# Fitting a nanobody to a schistosome fatty acid-binding protein

The binder, a nanobody, covered a helical stretch of a fatty acid-binding protein from Schistosomatidae, together with neighbouring loops and strands. This surface mixed exposed hydrophobic side chains with polar and charged ones. All structures and binding outcomes here were computed, and none was measured.

Target sequence: MSSFLGKWKLSETHNFDAVMSKLGVSWPIRQMGNTVTPTVTFTMDGDTMTMLTESTFKNLSVTFKFGEEFDEKTSDGRNVKSVVTKDSESKITQTQKDAKNTTVIVREIVGDTMKTTVTVDDVTAIRNYKRL

Starting nanobody: EVQLVESGGGLVQPGGSLRLSCAASGFTFSLILMVWVRQAPGKGLEWVATINPKSNMTDYVDSVQGRFTISRDNAKKSLYLQMNSLRAEDTAVYYCARIDSPDSDQKPEDLKRGQGTLVTVSS

Computed backbone of the complex, before any changes:
Amino acid sequence: MSSFLGKWKLSETHNFDAVMSKLGVSWPIRQMGNTVTPTVTFTMDGDTMTMLTESTFKNLSVTFKFGEEFDEKTSDGRNVKSVVTKDSESKITQTQKDAKNTTVIVREIVGDTMKTTVTVDDVTAIRNYKRL
Amino acid sequence: EVQLVESGGGLVQPGGSLRLSCAASGFTFSLILMVWVRQAPGKGLEWVATINPKSNMTDYVDSVQGRFTISRDNAKKSLYLQMNSLRAEDTAVYYCARIDSPDSDQKPEDLKRGQGTLVTVSS
Repeated sequence: MSSFLGKWKLSETHNFDAVMSKLGVSWPIRQMGNTVTPTVTFTMDGDTMTMLTESTFKNLSVTFKFGEEFDEKTSDGRNVKSVVTKDSESKITQTQKDAKNTTVIVREIVGDTMKTTVTVDDVTAIRNYKRL
Repeated sequence: EVQLVESGGGLVQPGGSLRLSCAASGFTFSLILMVWVRQAPGKGLEWVATINPKSNMTDYVDSVQGRFTISRDNAKKSLYLQMNSLRAEDTAVYYCARIDSPDSDQKPEDLKRGQGTLVTVSS
């Protein structure tokens, strides 16, 4: 997990509006989401990981243990049940579920890039981050 | 009780300007994302502009980009729309609204909004 630790800045985004639209995010919130370039900071304390997301729109923090379900309020305001699984030392998968949708977020470290995909049904966005 | 009251509409020639105001009450205005929407004659409601609570993020529908400016004054609980270089297609009833639930399906028709203010752009 050490490859995830530290601070990351959004550097590339594709198709995020389509994913937000599929999730039912209203136009005003989608405009905020399409414009921000958040930073994500991973820290770890024992077996507990904290992911801090910071942007001009909203700051959010989630703390979790791998494989254990937790409650999450997303930046767009959904209340979801989340689980993060450890696929490898450099790849994690987050599944967010509510009554309407399942969102799958895959994060993989490749060099100084955190490659991120966000998938809802047949719609996938790419949101890649660079290490700061 | 939540109330939104729009004003500042009127008759203006093409190329002219108007400034719309929206007075808000009954909620913590400074914490709420605000929008302008409009309804042209015989058309559905459409999004116009949005502004976040801190006023450091704004966006506009393509047809008004560069001509309209959304702003807010949180101390006066007021939302504004400066409309410049007005065109005939800007003729509509304009409404301000608040975004109550960012996780719901949101068409402009679903918004709780004020009574509206009529803007007529005609020569």

Numbering ran sequentially along each chain, not by an antibody scheme. At the start, binder Leu33, Thr50, Asn52 and Met57 surrounded target Met32, while binder Val35, Trp47 and Ile99 met target Pro28. Each mutant was built from and compared with the parent, meaning the best design up to that point.

## 1. L33R+D105E

When the binder took on L33R+D105E, its predicted engagement with the target was severely impaired. In the parent, Leu33 of CDR1 rested against target Met32, and Asp105 of CDR3 grazed target Gly24. The mutant could not be placed reliably, so its contacts were unknown. A charged arginine beside a hydrophobic methionine was one plausible cost.

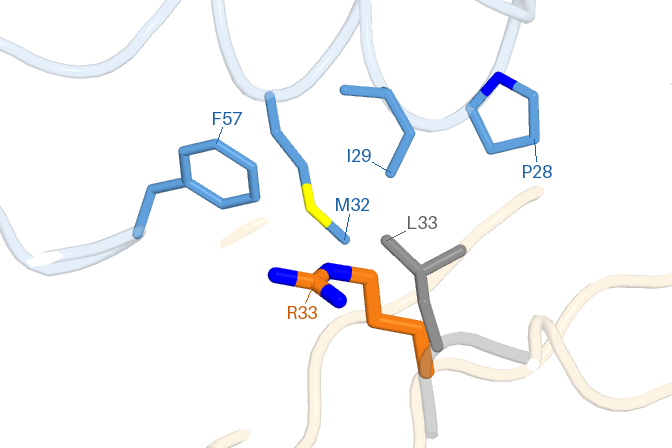
L33R, with the old side chain in gray, the new one in orange and target Pro28, Ile29, Met32 and Phe57 in blue. Dashes in these pictures mark polar contacts in a single prediction; the text follows the consensus of the predictions, so the two can differ.

## 2. D103E+D105T

The D103E+D105T mutant was predicted to bind more tightly and became the parent. In CDR3, Asp103 had lain against target Gly77, whereas Glu103 only brushed Gly77 and Arg78. Thr105 exchanged a faint contact with target Gly24 for one with Ser26. These marginal contacts did not explain the gain.

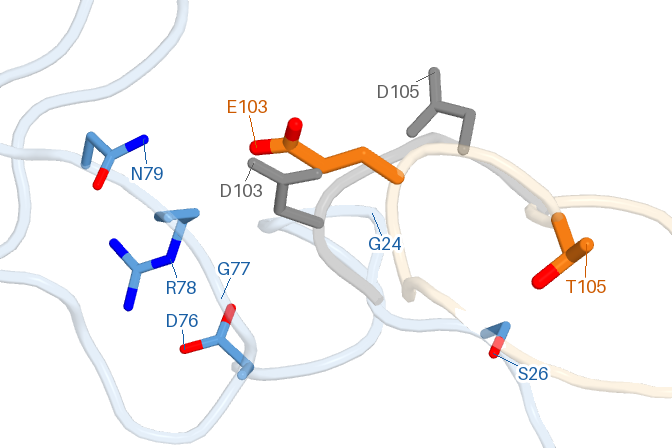
D103E+D105T near target Gly24, Ser26, Gly77 and Arg78.

## 3. T50P+N56P

Carrying T50P+N56P, the modelled complex appeared less stable, and the parent was kept. In CDR2, Pro50 retained threonine's contacts with target Trp27, Pro28 and Met32, while Pro56 lost asparagine's light touch on target Thr56. With so little change in contacts, the cost may have lain in the backbone, which proline constrains and deprives of a hydrogen-bond donor.

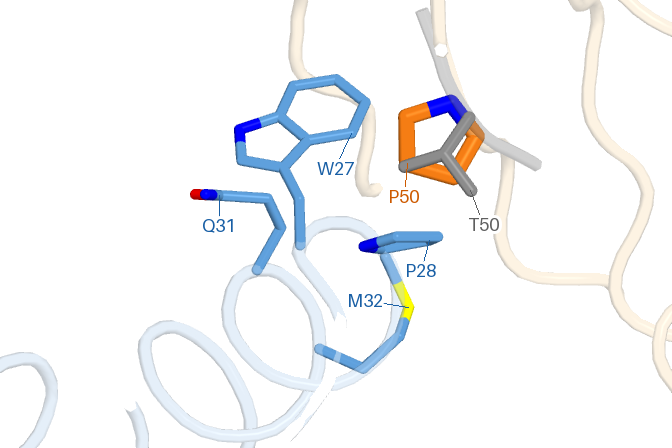
T50P beside target Trp27, Pro28, Gln31 and Met32.

## 4. M57I+P102D+S104Y

Following M57I+P102D+S104Y, the binder was predicted to bind more strongly, and all three swaps were carried forward. In CDR2, Ile57 kept methionine's contact with target Met32 and met Thr35, but gave up target Val36, Thr56 and Phe57. In CDR3, Asp102 replaced proline's contacts with target Ile29 and Asp76 by a salt bridge to Lys58.

Binder Ser104 had lacked a steady partner. Tyr104 spread over target Gly24, Val25, Asp76, Gly77 and Arg78, and its backbone made two hydrogen bonds with Ser26, although binder Gln106 left Gly24. The charge pair and the broad aromatic contact probably outweighed the losses, but their shares could not be separated.

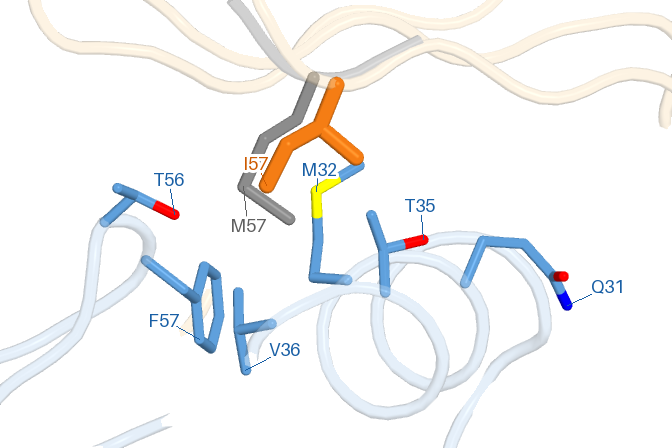
M57I among target Met32, Thr35, Val36, Thr56 and Phe57.

## 5. L33F+Y104L

With L33F+Y104L, predicted binding suffered badly, and neither swap was kept. Phe33 held leucine's contact with target Met32 and added Phe57. Leu104 preserved the backbone bonds to target Ser26 and touched Ile29 and Asp76, but lost tyrosine's reach to Gly24, Val25, Gly77 and Arg78. Either that smaller footprint or crowding by the new ring could have been responsible.

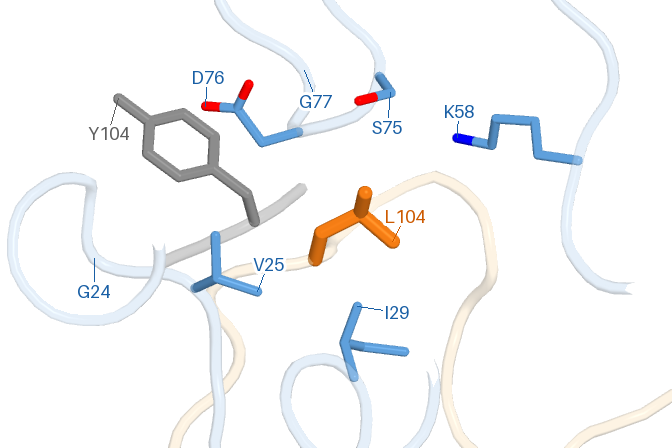
Y104L with target Gly24, Val25, Ile29, Asp76 and Gly77.

## 6. L33G+D102S

Applied to the parent, L33G+D102S strongly disfavored predicted binding and was dropped. Without a side chain, Gly33 lost leucine's contact with target Met32. Ser102 gave up the salt bridge to target Lys58 and merely skimmed Lys73 and Gly77. A hydrophobic contact and a charge pair vanished together, and both may have mattered.

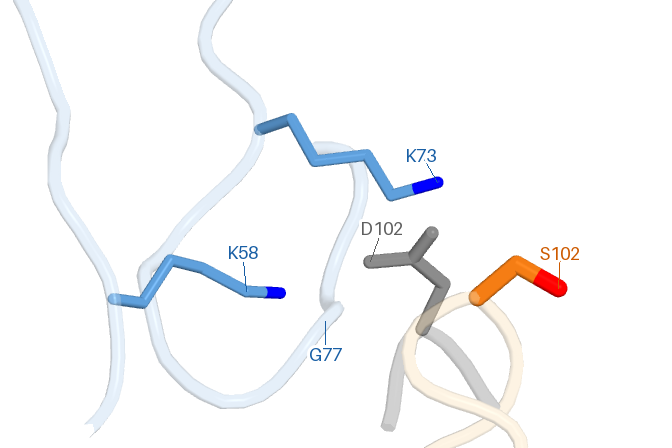
D102S near target Lys58, Lys73 and Gly77.

## 7. L33F+S101D+T105L

Once the binder took on L33F+S101D+T105L, its expected engagement was greatly impaired, so the parent stood. There, Leu33 had met target Met32, Ser101 of CDR3 had leaned on target Phe57, and Thr105 had brushed target Gly24 and Ser26. No dependable arrangement emerged for the mutant, so contacts could not explain the result. It shared Phe33 with mutant 5, which cast suspicion on the ring without isolating it.

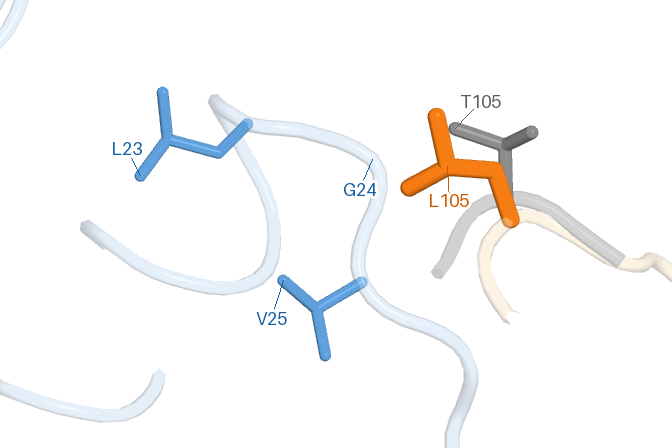
T105L beside target Leu23, Gly24 and Val25.

## 8. N56S+E103D

The N56S+E103D mutant was computed to be a tighter binder and took over as parent. Ser56 touched target Thr56 as lightly as asparagine had, and neither glutamate nor the restored aspartate at binder position 103 had a lasting partner. Both swaps shortened a side chain, but the contacts offered no reason for the improvement.

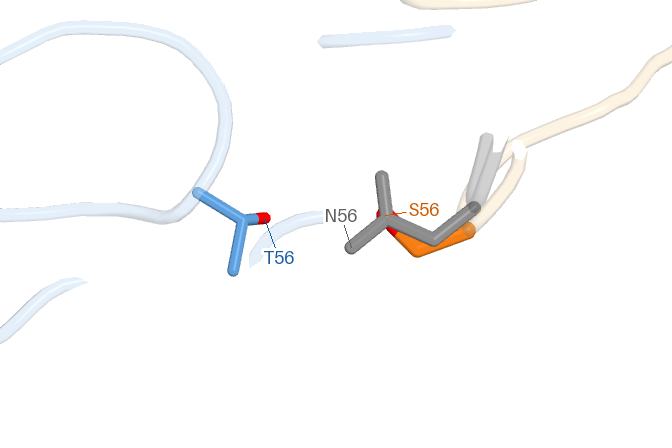
N56S next to target Thr56.

## 9. L33I+T105D

Carrying L33I+T105D, the modelled complex appeared more stable, and this mutant became the parent. Ile33 kept leucine's contact with target Met32 and also reached Phe57. The restored Asp105 grazed target Gly24 and Ser26, as threonine had, and now Lys100 too.

Elsewhere, binder Ser101 gained contact with target Phe57 and a backbone hydrogen bond to Lys58. Binder Asp102 recovered its salt bridge to Lys58, missing from the parent's model, while binder Tyr104 left target Asp76. Isoleucine's branching may have fitted the hydrophobic patch better, or aspartate may have helped settle CDR3 near the lysines.

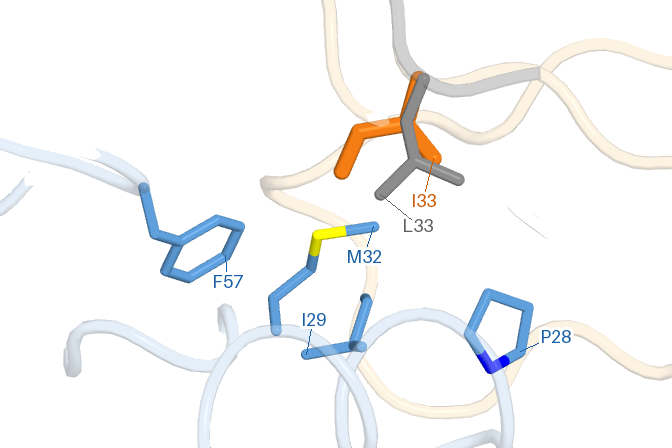
L33I with target Pro28, Ile29, Met32 and Phe57.

## 10. I33V+N52L

Following I33V+N52L, the binder was predicted to bind far more weakly, and the parent remained. Val33, one carbon smaller than isoleucine, held target Phe57 but lost Met32. In CDR2, Leu52 touched that methionine as asparagine had, yet binder Ile57 lost it. Thinner packing around target Met32 was a reasonable explanation.

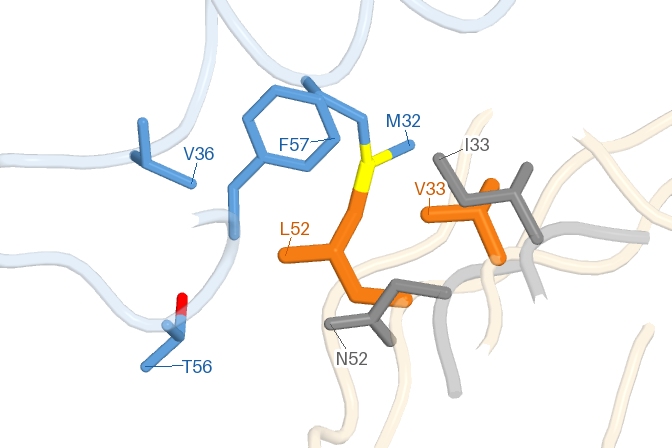
I33V+N52L around target Met32, Val36, Thr56 and Phe57.

## 11. I33Y+D59M+Y104S

In the case of I33Y+D59M+Y104S, computed binding suffered heavily, and the swaps were discarded. Tyr33 kept target Met32 and Phe57 and hydrogen-bonded to the latter's backbone. Met59 in CDR2 met target Gln31 as aspartate had.

Ser104 retained target Val25 and the Ser26 bonds and added a backbone bond with Asp76, but lost Gly24, Gly77, Arg78 and tyrosine's hydrogen bond to Lys100. Binder Ile99 also left target Ile29, and binder Asp102 lost its backbone bond to target Lys73. The new hydrogen bonds apparently could not repay these losses.

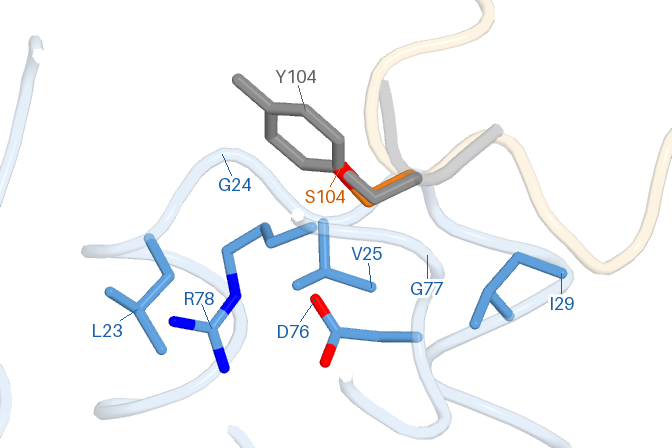
Y104S among target Gly24, Val25, Asp76, Gly77 and Arg78.

## 12. I51L+I57Q+Y104N

Applied to the parent, I51L+I57Q+Y104N sharply disfavored modelled binding and was not retained. In CDR2, Leu51 was as marginal to target Met32 as isoleucine had been. Gln57 hydrogen-bonded to target Thr35 but left Met32, which binder Thr50 also lost. Of tyrosine's contacts, Asn104 kept only one backbone bond with target Ser26, and it now lay against Asp76. Binder Asn52 and Ser55 picked up target Thr56, but polar gains again seemed a poor exchange for lost packing.

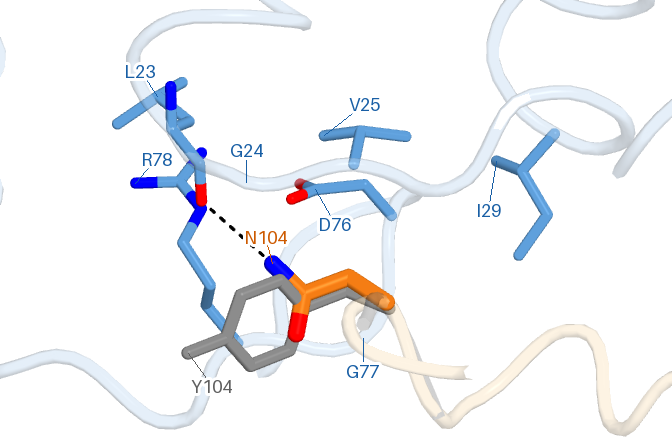
Y104N with target Gly24, Val25, Asp76, Gly77 and Arg78.

## 13. N52L+I57N+D59W

When the binder took on N52L+I57N+D59W, its predicted engagement was badly impaired, leaving the parent in place. Leu52 still met target Met32, and Trp59 added target Thr35 to the existing Gln31 contact. Asn57, however, lost isoleucine's hold on target Met32 and Thr35, and binder Thr50 lost Met32. Extra bulk nearby probably could not make up for uncovering the methionine.

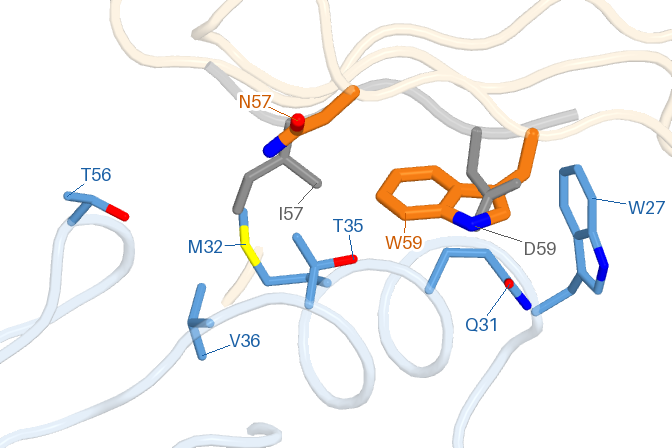
I57N+D59W near target Trp27, Gln31, Met32 and Thr35.

## 14. I51L+D59Y+D102Q

The I51L+D59Y+D102Q mutant was predicted to be a much looser binder and was set aside. Leu51 still only grazed target Met32. Tyr59 kept target Gln31 and added Trp27 and a hydrogen bond to Thr35, while binder Thr50 lost Met32. Neutral Gln102 preserved aspartate's contacts with target Lys73 but not the salt bridge to Lys58. Those two losses may have outweighed what the ring added.

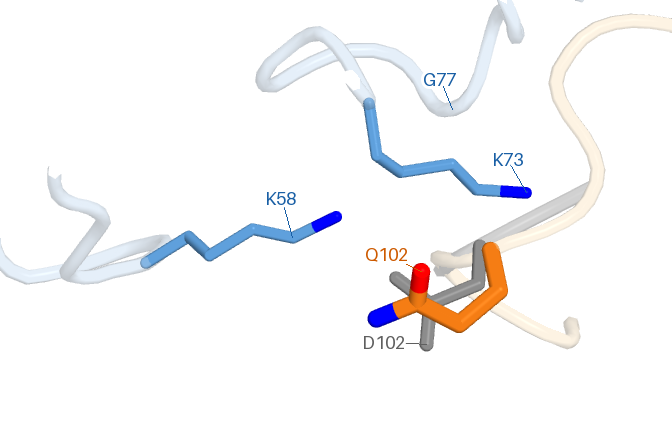
D102Q beside target Lys58, Lys73 and Gly77.

## 15. T50N+D105E

Carrying T50N+D105E, the modelled complex appeared far less stable, and the parent was retained. Asn50 kept target Trp27 and Pro28 but lost threonine's contacts with Gln31 and Met32. Glu105 turned aspartate's faint approach to target Lys100 into a salt bridge, yet binder Tyr104 lost its hydrogen bond to that lysine. Binder Ile99 left target Ile29, and binder Asp102 lost its backbone bond to target Lys73. The new charge pair may have come at the expense of the loop's fit.

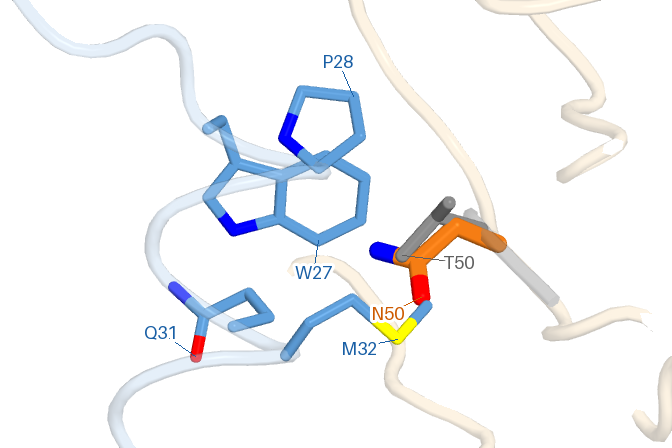
T50N with target Trp27, Pro28, Gln31 and Met32.

## 16. S56G+D102F

Following S56G+D102F, the binder was expected to bind much more weakly, and the swaps were dropped. Gly56 lost serine's slight contact with target Thr56. Phe102 kept the packing and backbone bond with target Lys73 but could form no salt bridge with Lys58. As with serine and glutamine here, the missing charge was a likely cost, though glycine's flexibility may have contributed.

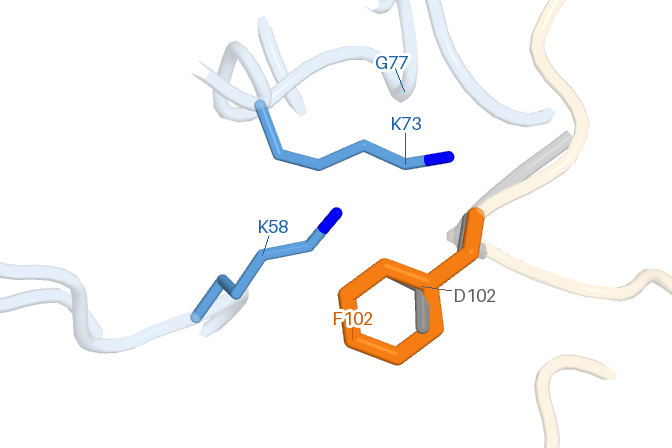
D102F near target Lys58, Lys73 and Gly77.

## The best design

Mutant 9 ranked highest, with a confidently modelled interface and predicted binding far better than that of the start. Its net swaps were L33I+N56S+M57I+P102D+S104Y, since binder positions 103 and 105 had both returned to aspartate.

Final nanobody: EVQLVESGGGLVQPGGSLRLSCAASGFTFSLIIMVWVRQAPGKGLEWVATINPKSSITDYVDSVQGRFTISRDNAKKSLYLQMNSLRAEDTAVYYCARIDSDDYDQKPEDLKRGQGTLVTVSS

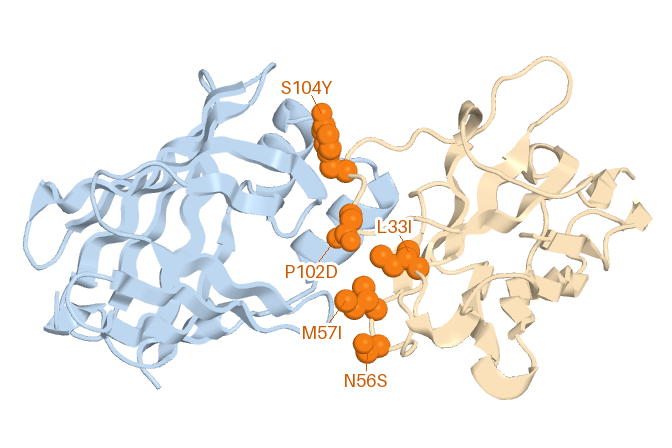
The whole final complex, with the target in pale blue, the binder in pale orange and the side chains that differ from the start as orange spheres.

## What this target wanted from a binder

No swap was tested alone, so each preference remained an inference. On the helix, the predictions favored a close fit around target Met32: medium-sized, branched hydrophobic side chains at binder positions 33 and 57, ideally isoleucine, supported by compact Thr50 and Asn52. Binder Val35, Trp47, Val61 and Ile99 supplied hydrophobic cover for target Trp27, Pro28 and Ile29, while binder Asp59 met target Gln31.

In CDR3, the predictions favored small Ser101 against target Phe57, negatively charged Asp102 facing target Lys58, and aromatic Tyr104 spanning the target segments around Gly24 and Gly77. Backbone bonding to target Ser26 survived in some form in every replacement of that tyrosine, which suggested that its side chain made the difference.

The predictions went against mutants with a smaller, charged or aromatic residue at binder position 33, a polar amide at 50 or 57, leucine at 52, prolines in CDR2, more bulk at 59, a neutral residue at 102 or a smaller one at 104. In those mutants, an added hydrogen bond or salt bridge did not rescue predicted binding once established packing had been lost.